The binder covers a largely hydrophobic surface of a DUF3455 domain-containing protein from Hyphomicrobiales, formed by several strands and a neighbouring helix and bordered by loops and a few charged side chains. The starting design is a 63-residue minibinder with two helices. All structures and outcomes here are computed predictions, with no binding measurements behind them.

Target sequence: MKLLFYLASVTLAFSASSVAAELTAEVPKGDPEFTAKAMSAAPADIGKDATIIRIGDGFKVTPIKTGTNGWTCAVDTTGEPWCADAAGLEWFKAISTKAEPPDKTGFVYMLAGDLGTSNHDPYATDKSHWVQTGPHVMIVGKAAHEMAASYPNSLDADPKCPYVMFPGTKYQHLMFPADVAGHS

Starting binder: SDEEDIFFIAIIFWFFKQRVRQIALEAEEKGLSEEEIERKVDEAVEENRKLVEEFERRKRERR

This is the structural model for those sequences.
């Protein structure tokens, strides 16, 4: 009986080693690898026709690909890939300048997950109230602000369920964990 | 153009994320006070606000 358990364990471990790796902080140096990582943030139909932008050292922007569908994908300096619609980009601009978010609703795909953030404050430099979310979609802006009262808003969120990130701030938004095909 | 706006937004978002990460690393390494951290974050935000103001000014003048 014990030998049968060992054989089954070895087989399963060997099969698992050929599957896609977990999200890392790596920002790929080559354009093909960068494009693949950026596109992994969204469904294939969205990522395929999106604009792909790399921002390099020295803040140079290199458009790897100009898309046609109004979505923009990148790999962030943290190694986290995202794809945003136009209103999602405007929301990025607002948070980056402490400006009032526009009266619009945007979507940001993060189907590769994130590497974590401090949920109490978008400008935090510490790791208090640290939340790491798997594959998810962000809903940002007007509708997210209006809907926030219907979702859990604890600073120590459960990232396996929909929740409010940055609750009580102008940048509060909805985090919707997604169940990816193949249950990886 | 729409492409120019997209590139600009991507730059300022990336710059913001990079500056906050750099401040966090410095704070851990040097034991910065909460006041020093807040000042450095405010400086990063203000730099981005100036970039936005200059970008919008140049767009109006390009007509």
């Amino acid at each position: 009986m014990k030998l049968l358990f060992y054989l089954a364990s070895v087989t399963l471990a060997f099969s698992a080693s050929s599957v896609a790796a977990e999200l890392t902080a790596e920002v790929p140096k080559g354009d093909p690898e960068f494009t693949a990582k950026a596109m992994s943030a969204a469904p294939a139909d969205i990522g395929k026709d999106a604009t792909i932008i790399r921002i390099g050292d020295g803040f140079k922007v290199t458009p790897i690909k100009t898309g046609t569908n109004g979505w923009t994908c990148a790999v962030d300096t943290t190694g986290e890939p995202w794809c945003a619609d136009a209103a999602g980009l405007e929301w990025f601009k607002a948070i980056s300048t402490k400006a009032e978010p526009p009266d619009k609703t945007g979507f940001v795909y993060m189907l590769a997950g994130d590497l974590g953030t401090s949920n109490h404050d978008p400008y935090a430099t510490d790791k208090s109230h640290w939340v790491q979310t798997g594959p998810h979609v962000m809903i940002v802006g007007k509708a997210a602000h209006e809907m926030a009262a219907s979702y859990p808003n604890s600073l120590d969120a459960d990232p396996k369920c929909p929740y409010v990130m940055f609750p009580g701030t102008k940048y509060q938004h909805l985090m919707f964990p997604a169940d990816v095909a193949g249950h990886s | 153009s729409d492409e120019e706006d997209i590139f600009f937004i991507a730059i300022i978002f990336w710059f913001f994320k990079q500056r906050v990460r750099q401040i966090a690393l410095e704070a851990e390494e040097k034991g910065l006070s909460e006041e020093e951290i807040e000042r450095k974050v405010d400086e990063a935000v203000e730099e981005n606000r100036k970039l936005v103001e200059e970008f919008e000014r140049r767009k109006r003048e390009r007509r």

Each round edits the incumbent, meaning the best binder so far, and is judged against it. Edits carry forward only when they produce a new incumbent.

## Round 1: F13M

Binder F13, on the first helix, rests against target W82 and F92. Replacing it with methionine ranks far worse. M13 reaches both of those residues, so the loss probably reflects the quality of the fit: a flexible chain replaces a flat ring between aromatic neighbours.

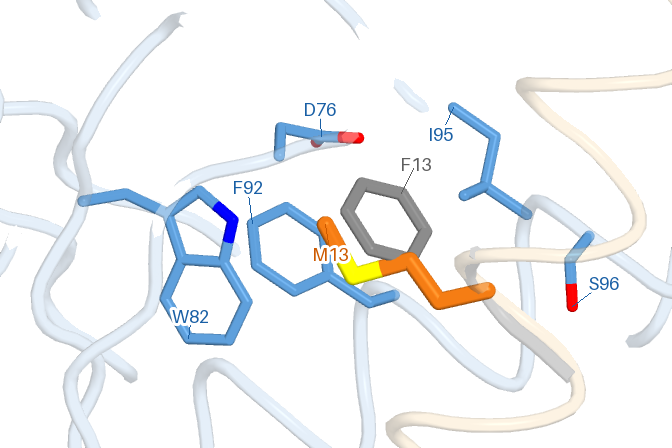
F13M beside target W82 and F92, with the old side chain in gray, the new one in orange and target residues in blue. Here and below, any dashes link polar atoms that lie close in one sampled model; the discussion ignores those that don't recur across predictions.

## Round 2: E56W

On the second helix, binder E56 forms a salt bridge with target K93. Tryptophan here is predicted to be very damaging. The variant cannot be placed on the target with confidence, so losing the charge pair is only a plausible explanation.

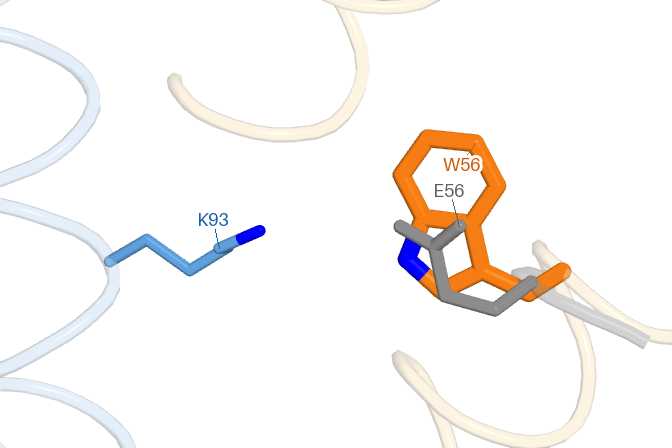
E56W shown with target K93.

## Round 3: W14V/A24V

Both edits fall on the first helix, where W14 lies across target I55, F59 and T77, and A24 meets target loop residue T125. The pair ranks much worse. V14 keeps only I55, and although V24 still touches T125, binder I23 no longer does. Lost tryptophan coverage, extra bulk by the loop, or both could be responsible.

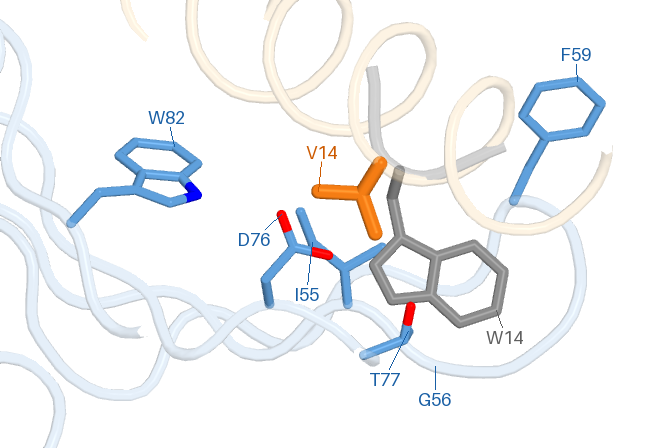
W14V among target I55, F59, D76, T77 and W82.

## Round 4: A10P/A24H

Binder A10, within the first helix, just grazes target I53 and I55, while A24 sits against target T125. Changing them to proline and histidine is predicted to be very harmful. The binder adopts a different pose, with neither new residue holding a steady contact. Proline may distort the helix and histidine may crowd the loop, but their effects cannot be separated.

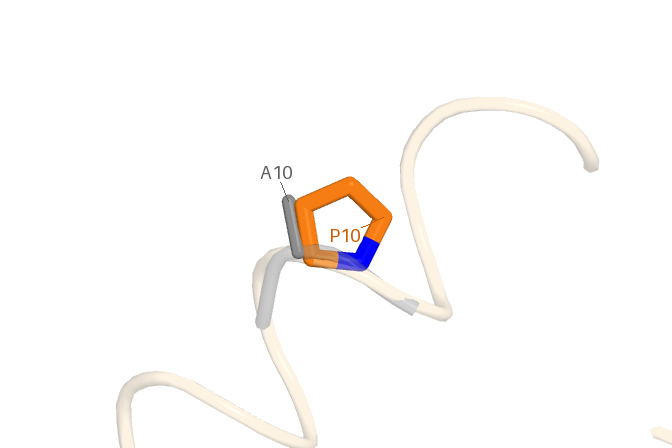
A10P with the old binder laid onto the new pose, and no target residue near enough to draw.

## Round 5: A24S/N48Q

Binder A24 touches target T125, and N48, on the second helix, hydrogen-bonds to the backbone of target S96. With serine and glutamine in their places, the design ranks worse. S24 gains a hydrogen bond to the T125 backbone, whereas Q48 leans on S96 without one. The longer amide may be poorly positioned to bond, though the serine could also carry a cost.

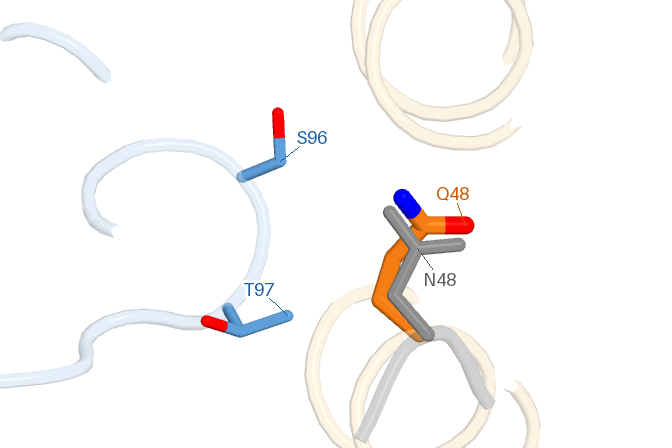
N48Q next to target S96 and T97.

## Round 6: A24G

This edit removes the methyl group with which binder A24 meets target T125. It is predicted to be advantageous, and the variant becomes the incumbent. G24 makes only glancing contact with T125. Glycine usually costs helix stability, so the gain suggests that space beside this loop is tight, consistent with the losing pairs that put larger residues here.

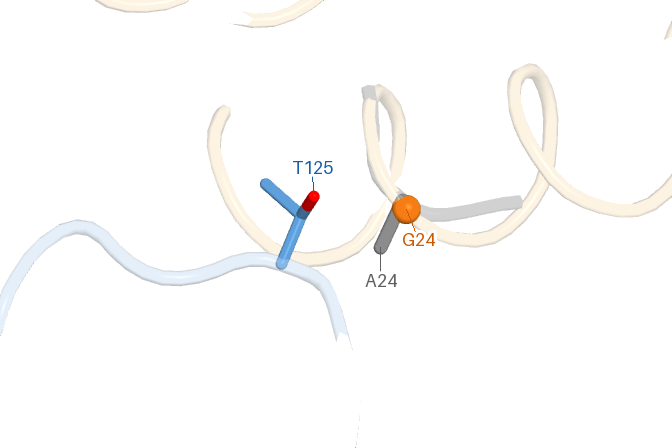
A24G facing target T125.

## Round 7: V20L

A helical turn away, binder V20 only brushes target A124 and T125. Leucine ranks better and joins G24 in the incumbent. L20 settles against target Y123, and its extra reach probably lets it bury part of that aromatic ring.

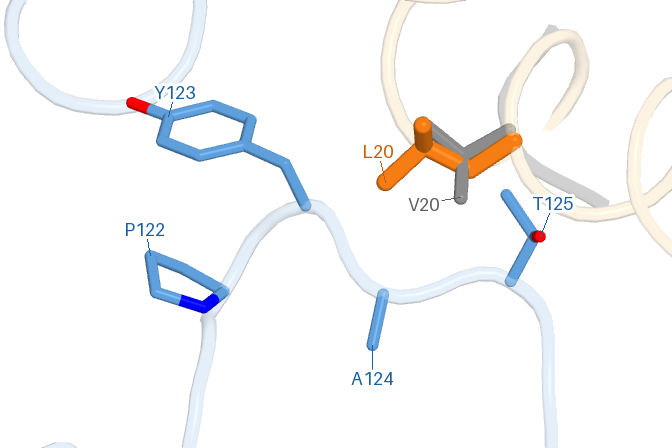
V20L alongside target P122, Y123, A124 and T125.

## Round 8: I6Q/F15E

On the first helix, binder I6 contacts target T72 and L89, and F15 contacts target F59. Making both polar is predicted to be highly damaging. Q6 hydrogen-bonds to T72 and stays by L89, E15 remains against F59, and binder I12 loses target K93. The likely cost is stripping water from polar groups against a greasy surface, though neither edit is tested alone.

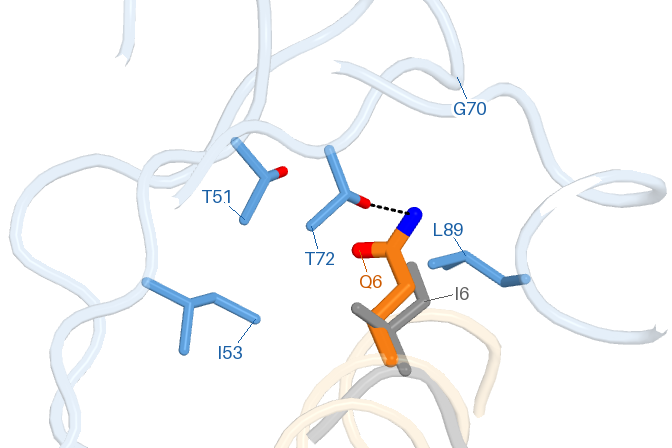
I6Q near target T51, I53, T72 and L89.

## Round 9: F7E/W14I

Binder F7 covers target I53, V61 and P63, while W14 spans target I55, F59 and T77. The double edit is predicted to be tolerated, with about the same rank, so the incumbent stays. E7 retains only P63, and I14 touches target I55, D76 and W82. Binder Q18 loses its hydrogen bond to T77, but F13 picks up target I95. Fresh packing may offset what the rings supplied.

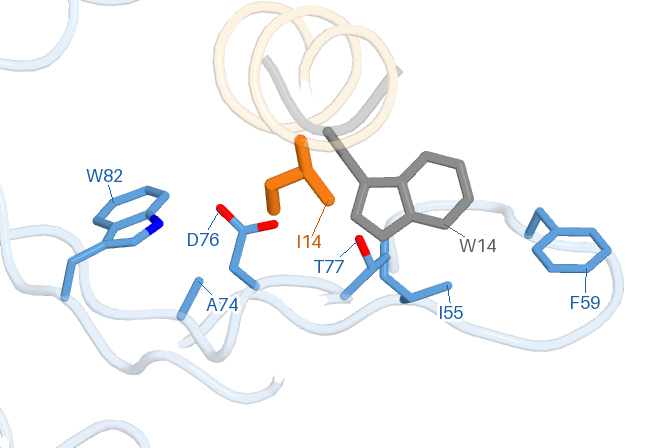
W14I surrounded by target I55, F59, D76, T77 and W82.

## Round 10: E3L/F7M

Near the binder's N-terminus, E3 hydrogen-bonds to target T66, and F7 lies over target I53, V61 and P63. Leucine and methionine together are predicted to be helpful, and both enter the incumbent. L3 meets P63, and M7 holds V61 and P63. Binder I6 now reaches I53, and F16 gains target I95. More continuous nonpolar coverage may explain the gain, which belongs to the pair.

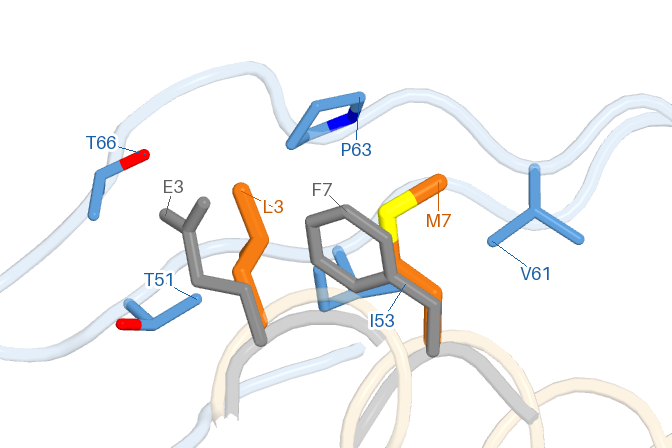
E3L/F7M with target I53, V61, P63 and T66.

## Round 11: F13L

Leucine now replaces the binder ring that sits against target W82 and F92. The result ranks worse. L13 keeps both partners, but binder F16 loses target I95, K17 its salt bridge to target E80, and Q18 its hydrogen bond to target T77. The ring may help seat this whole stretch of helix.

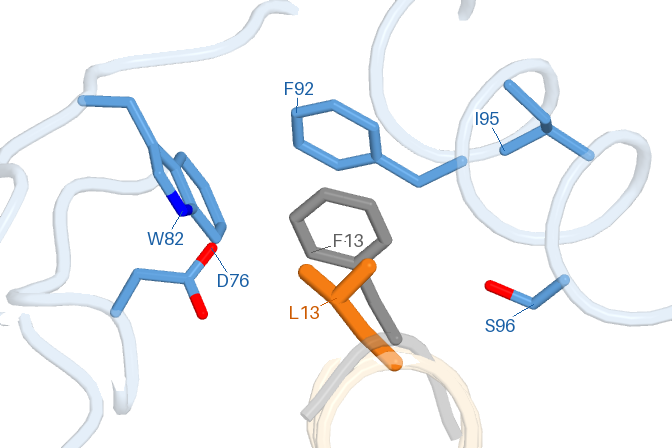
F13L beside target W82, F92 and I95.

## Round 12: V45I

Binder V45, on the second helix, contacts target T97 and K98. Isoleucine is predicted to be harmless, leaving the rank about level, and is not kept. I45 adds target Y123 to the same partners, so an extra contact does not necessarily bring a benefit.

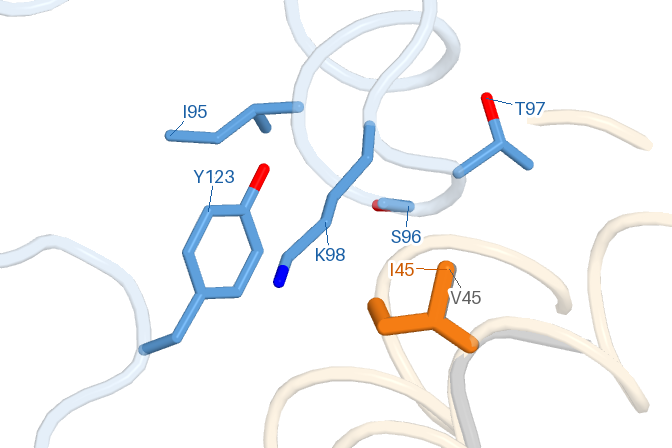
V45I near target T97, K98 and Y123.

## Round 13: F13M/K17H

Binder F13 adjoins target W82 and F92, while K17 forms salt bridges with target D76 and E80. This combination ranks far below the incumbent. M13 keeps its aromatic neighbours, but H17 offers only a hydrogen bond to D76. Binder F16 and L20 also lose target I95 and Y123, respectively. F13M was very costly alone, so any further penalty from the shorter, mostly neutral histidine is uncertain.

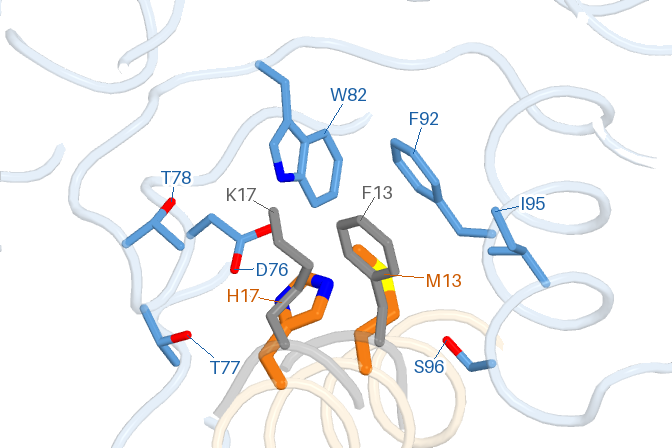
F13M/K17H among target D76, T77, W82 and F92.

## Round 14: F13R

Here a positive charge replaces the binder phenyl ring next to target W82 and F92. The edit is predicted to be harmful. R13 forms a salt bridge with target D76 and keeps F92, but gives up W82, and binder F16, Q18 and L20 lose contacts too. The new charge pair apparently cannot repay the lost packing.

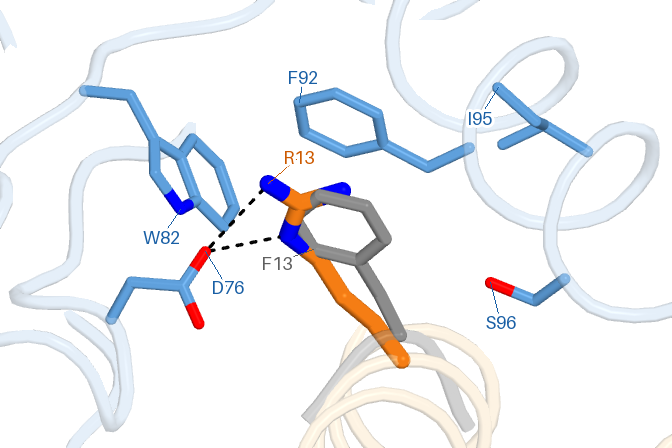
F13R with target D76, W82 and F92.

## Round 15: R21I/R49Q

Binder R21 skims target T77, and R49 lies against target T97 while hydrogen-bonding to its backbone. Replacing both arginines leaves the rank essentially unchanged, and the incumbent stands. I21 remains marginal beside target T77 and T78, and Q49 reproduces the T97 interactions, suggesting that neither charge is essential.

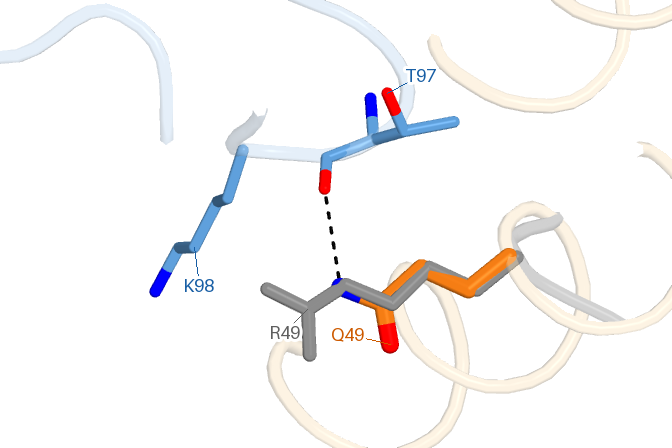
R49Q beside target T97 and K98.

## Round 16: F13I/Q18I

Binder F13 meets target W82 and F92, and Q18 hydrogen-bonds to target T77. Isoleucine at both positions ranks worse. I13 keeps only F92, while I18 trades the hydrogen bond for packing against target F59 and T77. Target I95, E80 and Y123 lose their links to binder F16, K17 and L20, respectively. This resembles the other losses of the F13 ring, although Q18I may contribute.

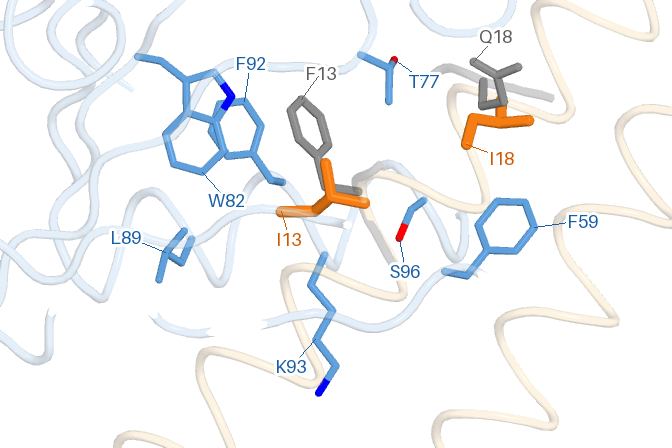
F13I/Q18I with target F59, T77, W82 and F92.

## What this target wants

The best design overall carries E3L/F7M/V20L/A24G. It ranks far better than the start, and its interface is predicted with confidence.

Final binder: SDLEDIMFIAIIFWFFKQRLRQIGLEAEEKGLSEEEIERKVDEAVEENRKLVEEFERRKRERR

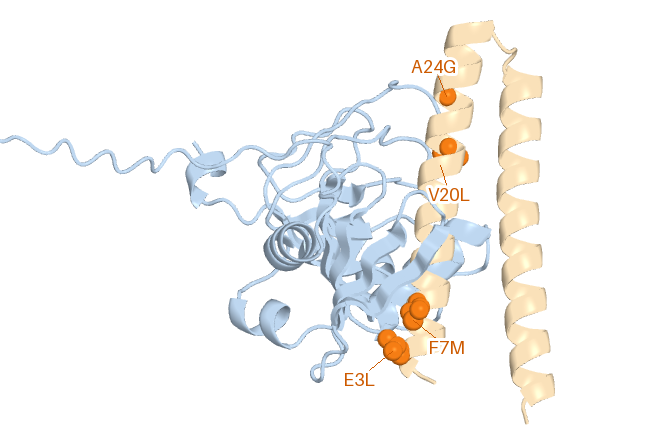
The final complex, with the target in pale blue, the binder in pale orange and side chains that differ from the start as orange spheres.

The predictions favor a first helix with a long hydrophobic face. Binder L3, I6, M7, A10, I11, W14 and F15 cover the target's strands and nearby P63, though W14I is tolerated alongside F7E. The clearest preference is for phenylalanine at binder position 13, against target W82 and F92: every design with methionine, leucine, isoleucine or arginine there ranks lower. By the target's Y123 to T125 loop, the predictions favor leucine's reach at binder position 20 and glycine's small size at 24.

Around this core, the favored design keeps salt bridges from binder K17 to target D76 and E80 and from binder E56 to target K93, plus hydrogen bonds from binder N48 and R49 to the target backbone. Binder positions 21, 45 and 49 accept the replacements tried.

The predictions argue against replacing F13 or putting tryptophan at 56. Less certainly, since the evidence comes from paired edits, they disfavor proline at 10, bulk at 24 and polar residues at both 6 and 15. Where a new hydrogen bond or salt bridge comes at the expense of hydrophobic fit, they favor keeping the fit.